Target: DUF4174 domain-containing protein from Lacinutrix sp.

Target sequence: MRLFIILITFLSLKTIAAQDLKKQQWKHRLLLVLSLDEDNKDYKTQLNYLENSVEDIEERQLVIYKILPNKHQSTLNKNEDNWTEGNQLYQKHMNSKSTFKVVLIGLDGSIKKTRKTPINTEVLFNIIDAMPMRQSEIRKK

Starting binder sequence: DEEYLKELEKDLKAFLKTKEDYKKGLVEAPSKEGLEIIKDLVEEAEKGKVNKKIKKLIKKIRKIEK

The predicted pose of the binder on its target:
């Protein structure tokens, strides 16, 4: 009896973490920045590119997810201690034996680009700006 | 262009699935900002030169709108 209750609670927590990305659908574009650890050079390089482009990121409604093996954070600089614990995002999106990965997810929730090396913000923004919904947003300005 | 139309088709299919999933209680409603973007995209596609697959998707979206 108690083992079943514990198992059901555990499954519910994993489902809640997966639902956080689903709640972003039709609200934000996502860039998942996955790394084995915080000292990975590609991870530091990618974050540096993004930190230099904050206004352009916000204009495109792009949210950055920093994803480590057992925690993630959906902000670049506002609360470095505000991490959400969990391994579900890393396990779902990281390849076996990779130490770094970046994934672009569109407003529709589908993966648009995957790289195992840092992506320059110029390349990133060109990919986003070619999307039909982004072009409609630009025309509406 | 062919790549643009492929992405447009994906956007419309994903939106249709989201509306169906919302009716089933499986997902929350899209944000007002997201709905405005897709609404504008559908209106632009209806007026433009699009293929038969996209026209069919727009008709399905119109039938389930509320």
């Amino acid at each position: 009896m108690r083992l079943f209750i514990i198992l059901i609670t555990f499954l519910s927590l994993k489902t809640i973490a997966a639902q956080d990305l689903k709640k972003q659908q039709w609200k934000h574009r996502l860039l998942l920045v996955l790394s084995l650890d915080e000292d990975n050079k590609d991870y530091k390089t990618q974050l540096n590119y993004l930190e230099n482009s904050v206004e352009d990121i916000e204009e495109r409604q792009l949210v950055i997810y920093k994803i480590l093996p057992n925690k993630h954070q959906s902000t670049l600089n506002k609360n470095e201690d505000n991490w959400t614990e969990g391994n579900q995002l890393y396990q779902k999106h990281m390849n076996s034996k990779s130490t770094f990965k970046v994934v672009l997810i569109g407003l529709d929730g589908s993966i648009k680009k995957t790289r195992k090396t840092p992506i320059n913000t110029e390349v990133l923004f060109n990919i986003i700006d070619a999307m039909p919904m982004r072009q409609s947003e630009i025309r509406k300005k | 262009d062919e790549e643009y139309l492929k992405e447009l088709e994906k956007d419309l299919k994903a939106f249709l699935k989201t509306k169906e999933d919302y009716k089933k209680g499986l997902v929350e409603a899209p944000s007002k900002e997201g709905l405005e973007i897709i609404k504008d995209l559908v209106e632009e596609a209806e007026k433009g030169k699009v293929n038969k697959k996209i026209k069919k998707l727009i008709k399905k979206i119109r039938k389930i709108e509320k």

All structures and binding outcomes here are computed predictions, and none has been measured.

## Mutant 1: A14R, F15V

With A14R and F15V, the binder is predicted to underperform the baseline, which is the starting design. Both helix 1 positions still touch target Trp26, but binder Ser31 loses its hydrogen bond to that residue's backbone. A bulkier residue at 14 and a smaller one at 15 may fit the tryptophan less well.

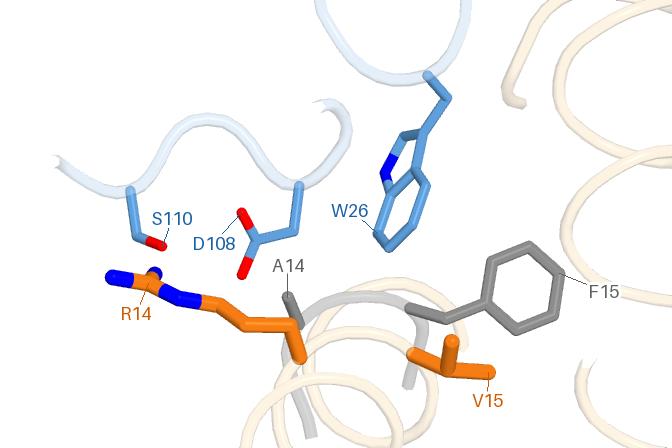
A14R and F15V near Trp26, Asp108 and Ser110, with old side chains gray, new ones orange and target residues blue. Dashes in these pictures mark polar contacts in a single prediction; only those that persist from model to model count as bonds in the text.

## Mutant 2: F15E, E33D

The binding outlook for F15E with E33D is likely strongly negative. Binder position 33, in helix 2, makes no steady target contact either way. Position 15 still meets target Trp26, so the probable cost is trading an aromatic partner for a carboxylate that prefers water.

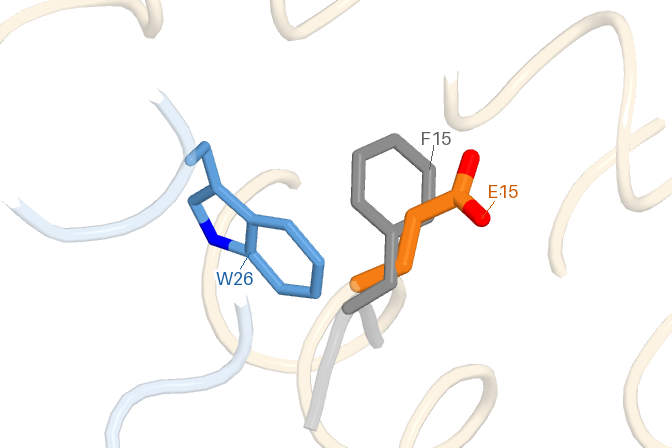
F15E beside target Trp26.

## Mutant 3: I37V, L41K

The short version for I37V with L41K: likely much worse binding. In the baseline, these helix 2 residues both cover target Met133, and Leu41 also meets target Pro132. The mutant cannot be placed reliably on the target, so no new contacts explain the drop.

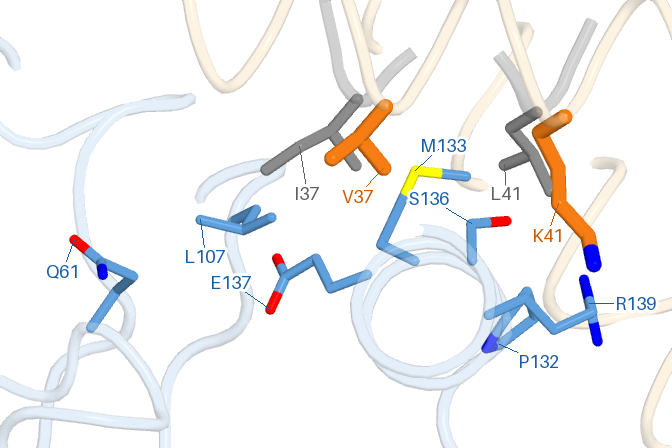
L41K and I37V with target Pro132, Met133 and Glu137.

## Mutant 4: E7S, P30Y

The predicted grip of the E7S, P30Y mutant loosens sharply. Ser7 in helix 1 still touches target Pro132 but gives up the salt bridge to target Lys112. In the binder loop, Tyr30 loses the proline's contact with target Trp26, and may also alter the loop's shape. Either mutation could be responsible.

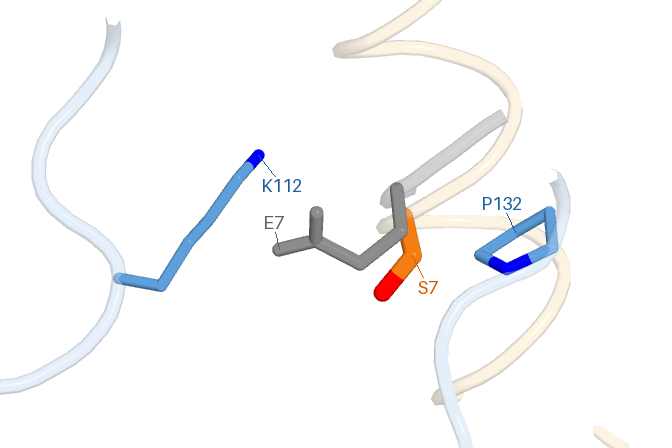
E7S near target Lys112 and Pro132.

## Mutant 5: G34A, I37K

Carrying G34A and I37K, the binder is predicted to outperform the baseline. Gly34 only grazes target Trp26, whereas alanine rests a methyl group against it and generally suits a helix better. Lys37 keeps the isoleucine's contact with target Met133, while its amine adds a hydrogen bond to target Gln61 and a salt bridge to target Glu137. These gains appear to outweigh lost loop contacts with Trp26, and both mutations enter the baseline.

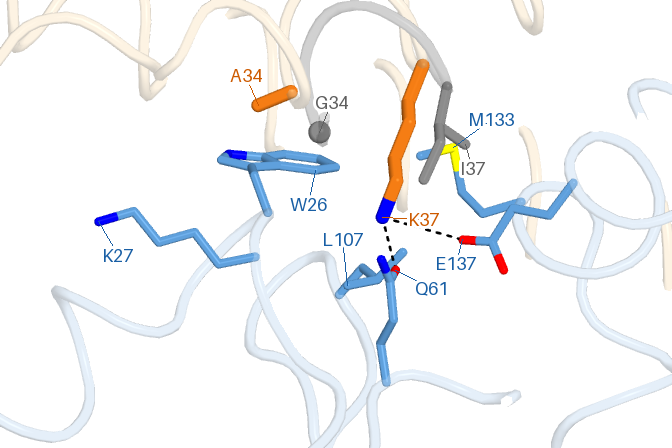
I37K and G34A with target Trp26, Gln61, Met133 and Glu137.

## Mutant 6: Y4F, A34I

For Y4F with A34I, the binding outlook is likely neutral, so the baseline stands. Phe4 in helix 1 keeps the contact with target Pro132 but not Gln135, suggesting the tyrosine hydroxyl is dispensable. Ile34, though larger than alanine, touches only the same target Trp26.

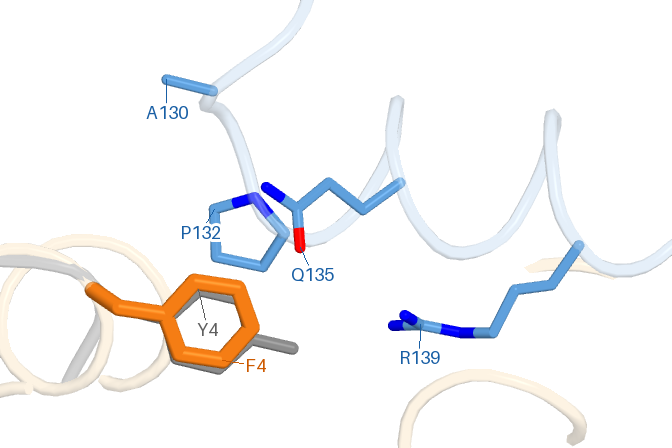
Y4F near target Pro132 and Gln135.

## Mutant 7: K10Q, E44L

In short, K10Q with E44L likely leaves binding unchanged. Binder Lys10 scarcely reaches the target, while Gln10 hydrogen bonds to its Asp108 and Ser110. Leu44 in helix 2 replaces a hydrogen bond to target Ser136 and a salt bridge to Arg139 with nonpolar contact. Binder Lys37 also loses its salt bridge, so gains and losses may cancel.

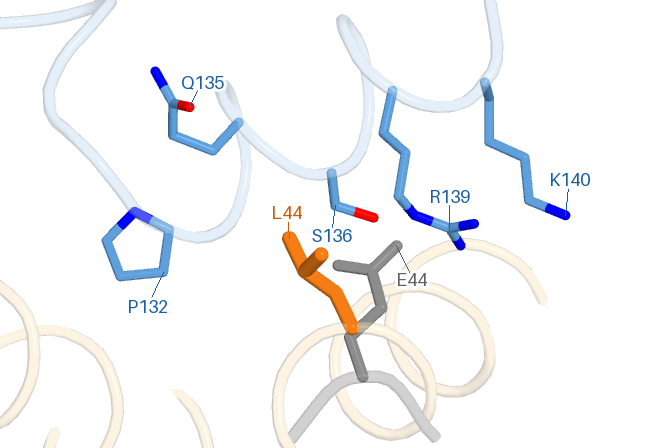
E44L beside target Gln135, Ser136 and Arg139.

## Mutant 8: D11E, E44W

With D11E and E44W, the modelled grip neither tightens nor loosens. Asp11 in helix 1 sits near the like charge of target Asp108. The longer glutamate reaches target Pro132 and hydrogen bonds to the Met133 backbone. Trp44 lies along target Gln135, Ser136 and Arg139, but the salt bridges from binder positions 44 and 37 disappear, possibly offsetting that gain.

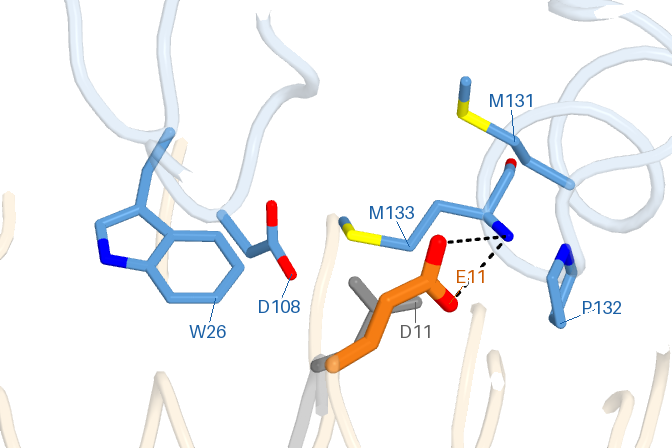
D11E near target Asp108, Pro132 and Met133.

## Mutant 9: E7W, D11V

The binder carrying E7W and D11V is predicted to fall far below the baseline. Trp7 spreads over target Ala130 to Pro132 but loses the salt bridge to Lys112. Val11 removes the charge near target Asp108 and touches Trp26 and Met133. The broader contact does not explain the drop, though nonpolar groups may suit this partly charged surface poorly.

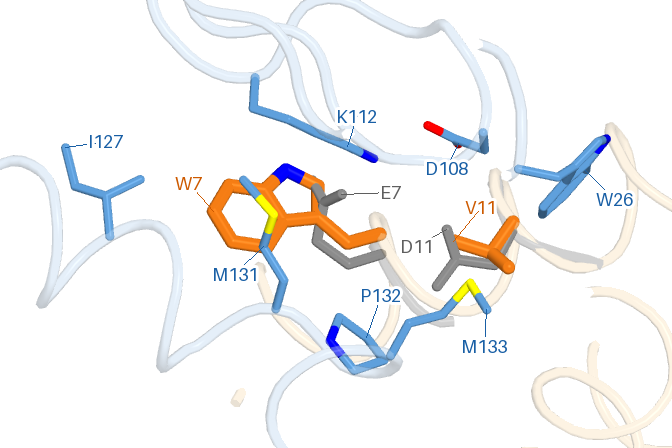
E7W and D11V with target Trp26, Asp108, Lys112, Pro132 and Met133.

## Mutant 10: Y4D, T18S

Y4D with T18S has a likely very poor binding outlook. In the baseline, Tyr4 covers target Pro132 and Gln135, and Thr18 hydrogen bonds to target Trp26. The mutant has no dependable modelled position on the target. Replacing a ring with a short, charged side chain beside the proline is the more drastic change and the likelier cause.

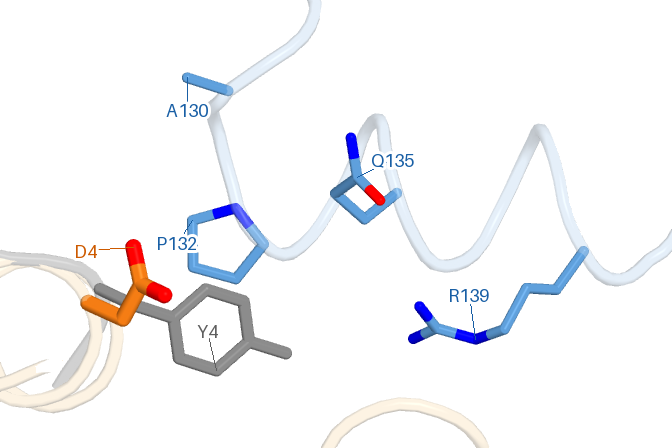
Y4D near target Pro132 and Gln135.

## Mutant 11: D11E, S31P

The short version for D11E with S31P: likely better binding. Glu11 again reaches the backbone of target Met133 for a hydrogen bond. Binder Ser31 has no steady contact in the baseline, whereas proline settles against target Trp26 and Lys27, and binder Pro30 regains Trp26. Proline may stiffen the loop in a useful shape. Since D11E was neutral alongside E44W, its own share is uncertain. Both mutations join the baseline.

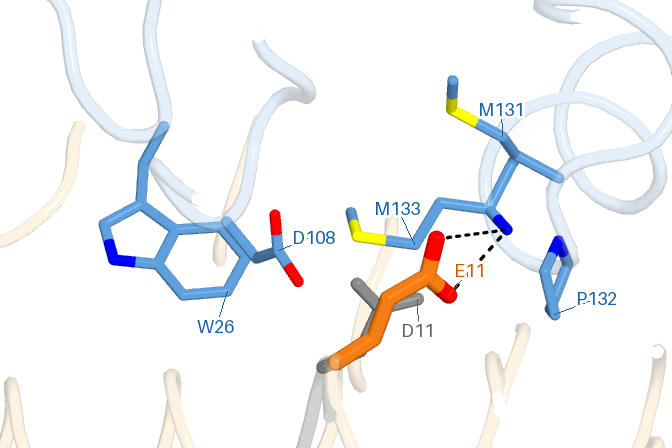
D11E with target Asp108, Pro132 and Met133.

## Mutant 12: A14N, K37L

The expected grip of the A14N, K37L mutant stays about the same. Asn14 adds a hydrogen bond to target Asp108. Leu37 gives up the lysine's polar links to target Gln61 and Glu137, but keeps Met133 and hydrogen bonds to Ser136 through its own backbone. The exchange appears roughly even.

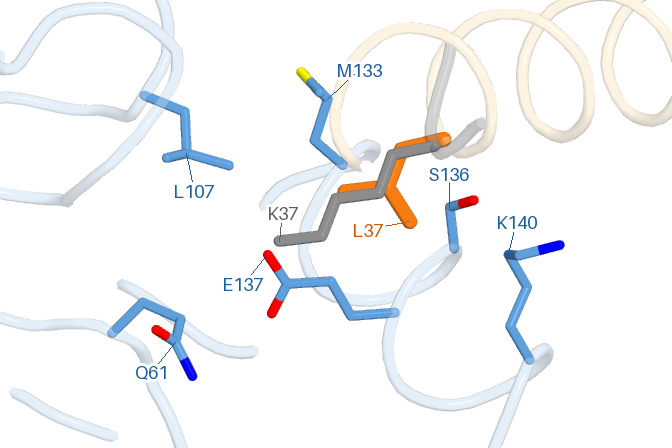
K37L near target Gln61, Met133, Ser136 and Glu137.

## Mutant 13: A14N, T18S

With A14N and T18S, the binder is predicted to match the baseline. Asn14 again bonds to target Asp108, and Ser18 keeps the hydrogen bond to target Trp26 while adding one to Gln25. The extra bonds bring no clear gain. Serine's tolerance here points further toward Y4D as the problem in mutant 10.

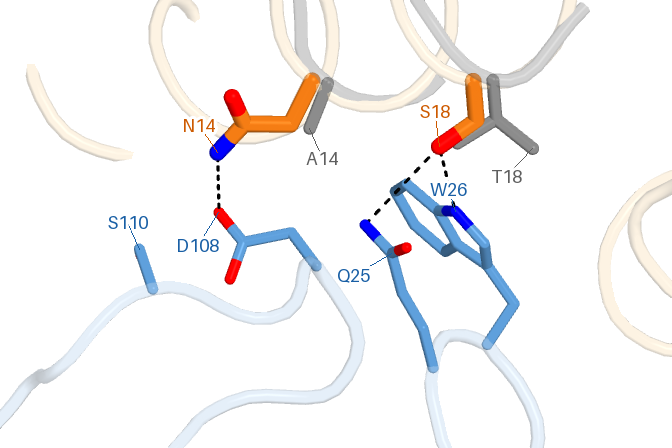
A14N and T18S with target Gln25, Trp26 and Asp108.

## Mutant 14: Y4M, E11M

The binding outlook for Y4M with E11M is likely negative. Met4 still touches target Pro132, but binder Leu8 no longer does. Met11 meets target Trp26 and Met133 while losing Pro132 and the glutamate's hydrogen bond to the Met133 backbone. Losing that bond or the ring at 4 could explain the decline.

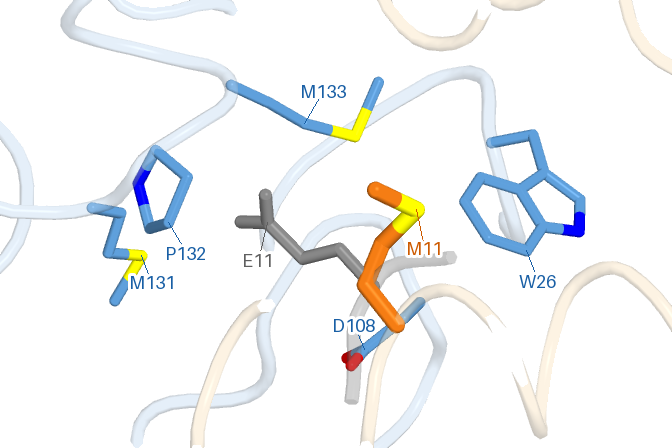
E11M near target Trp26, Pro132 and Met133.

## Mutant 15: Y4H, I38V

In brief, Y4H with I38V likely makes no difference to binding. His4 keeps a ring against target Pro132, as tyrosine and phenylalanine do. The shorter Val38 in helix 2 only brushes target Met133, but binder Leu41 picks up that contact and may compensate.

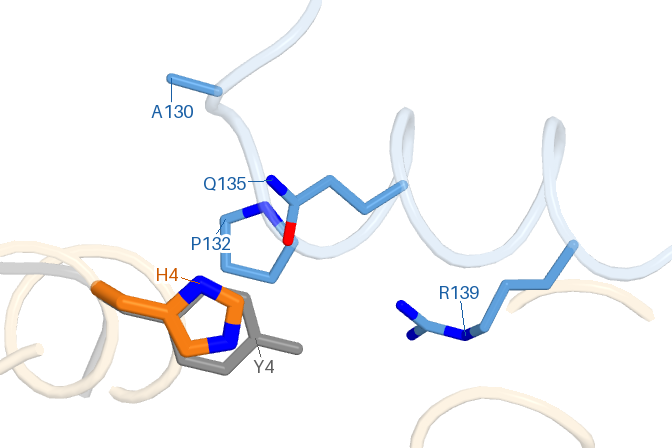
Y4H beside target Pro132.

## Mutant 16: V27I, E44K

With V27I and E44K, the predicted grip holds steady. Binder loop position 27 goes from no steady contact to a glancing one with target Lys22. Lys44 turns the salt bridge with target Arg139 into a pairing of like charges. Binder Asp40 takes over the bonds to Arg139 and Ser136, which may cushion the reversal.

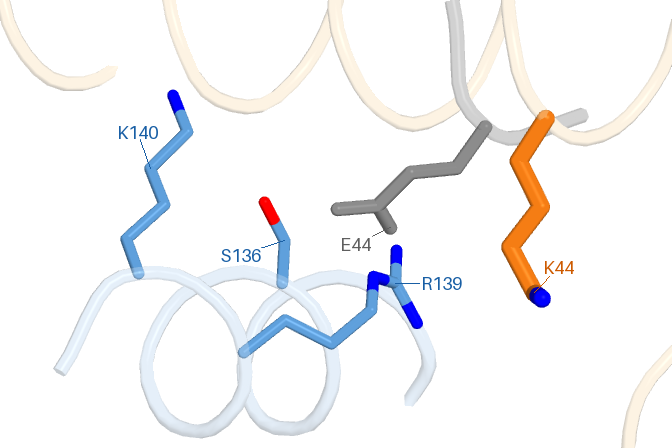
E44K near target Ser136 and Arg139.

## Mutant 17: E7N, L41E

Carrying E7N and L41E, the binder is expected to perform on a par with the baseline. Asn7 keeps target Pro132 but loses the Lys112 salt bridge, so that bridge alone may not explain mutants 4 and 9. Glu41 retains the leucine's contact with Pro132 and adds a hydrogen bond to the target Met133 backbone, which could compensate.

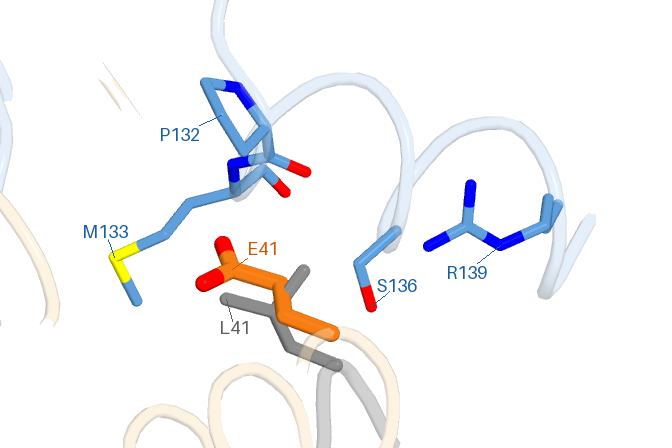
L41E with target Pro132 and Met133.

## The final design

The best design is mutant 11, which carries D11E, S31P, G34A and I37K and is predicted to bind far better than the start.

Final sequence: DEEYLKELEKELKAFLKTKEDYKKGLVEAPPKEALEKIKDLVEEAEKGKVNKKIKKLIKKIRKIEK

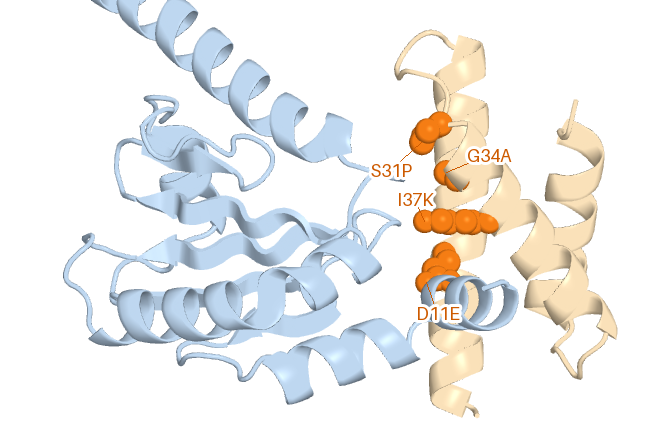
The final complex, with the target pale blue, the binder pale orange and side chains that differ from the start as orange spheres.

## What the target wants

The predictions favor a binder that covers two patches, though paired mutations leave individual contributions uncertain. Target Trp26 is best surrounded by mostly nonpolar side chains: binder Ala14, Phe15, Pro30, Pro31 and Ala34, with a small hydroxyl residue at 18. Target Pro132 and Met133 favor an aromatic ring at binder position 4, supported by Leu8, Ile38 and Leu41.

Long polar side chains suit the borders of these patches. Binder Glu11 reaches the Met133 backbone, Lys37 reaches target Gln61 and Glu137, and Glu7 pairs with target Lys112. Positions 7, 37 and 41 accept some alternatives that come with other new bonds, and position 44 tolerates very different chemistry.

The modelled results argue against an acid at 4 or 15, a smaller replacement for Phe15, and valine or methionine at 11. They also disfavor the pairs I37V with L41K and E7S with P30Y, and cast doubt on tryptophan at 7. Extra contacts alone do not reliably improve predicted binding.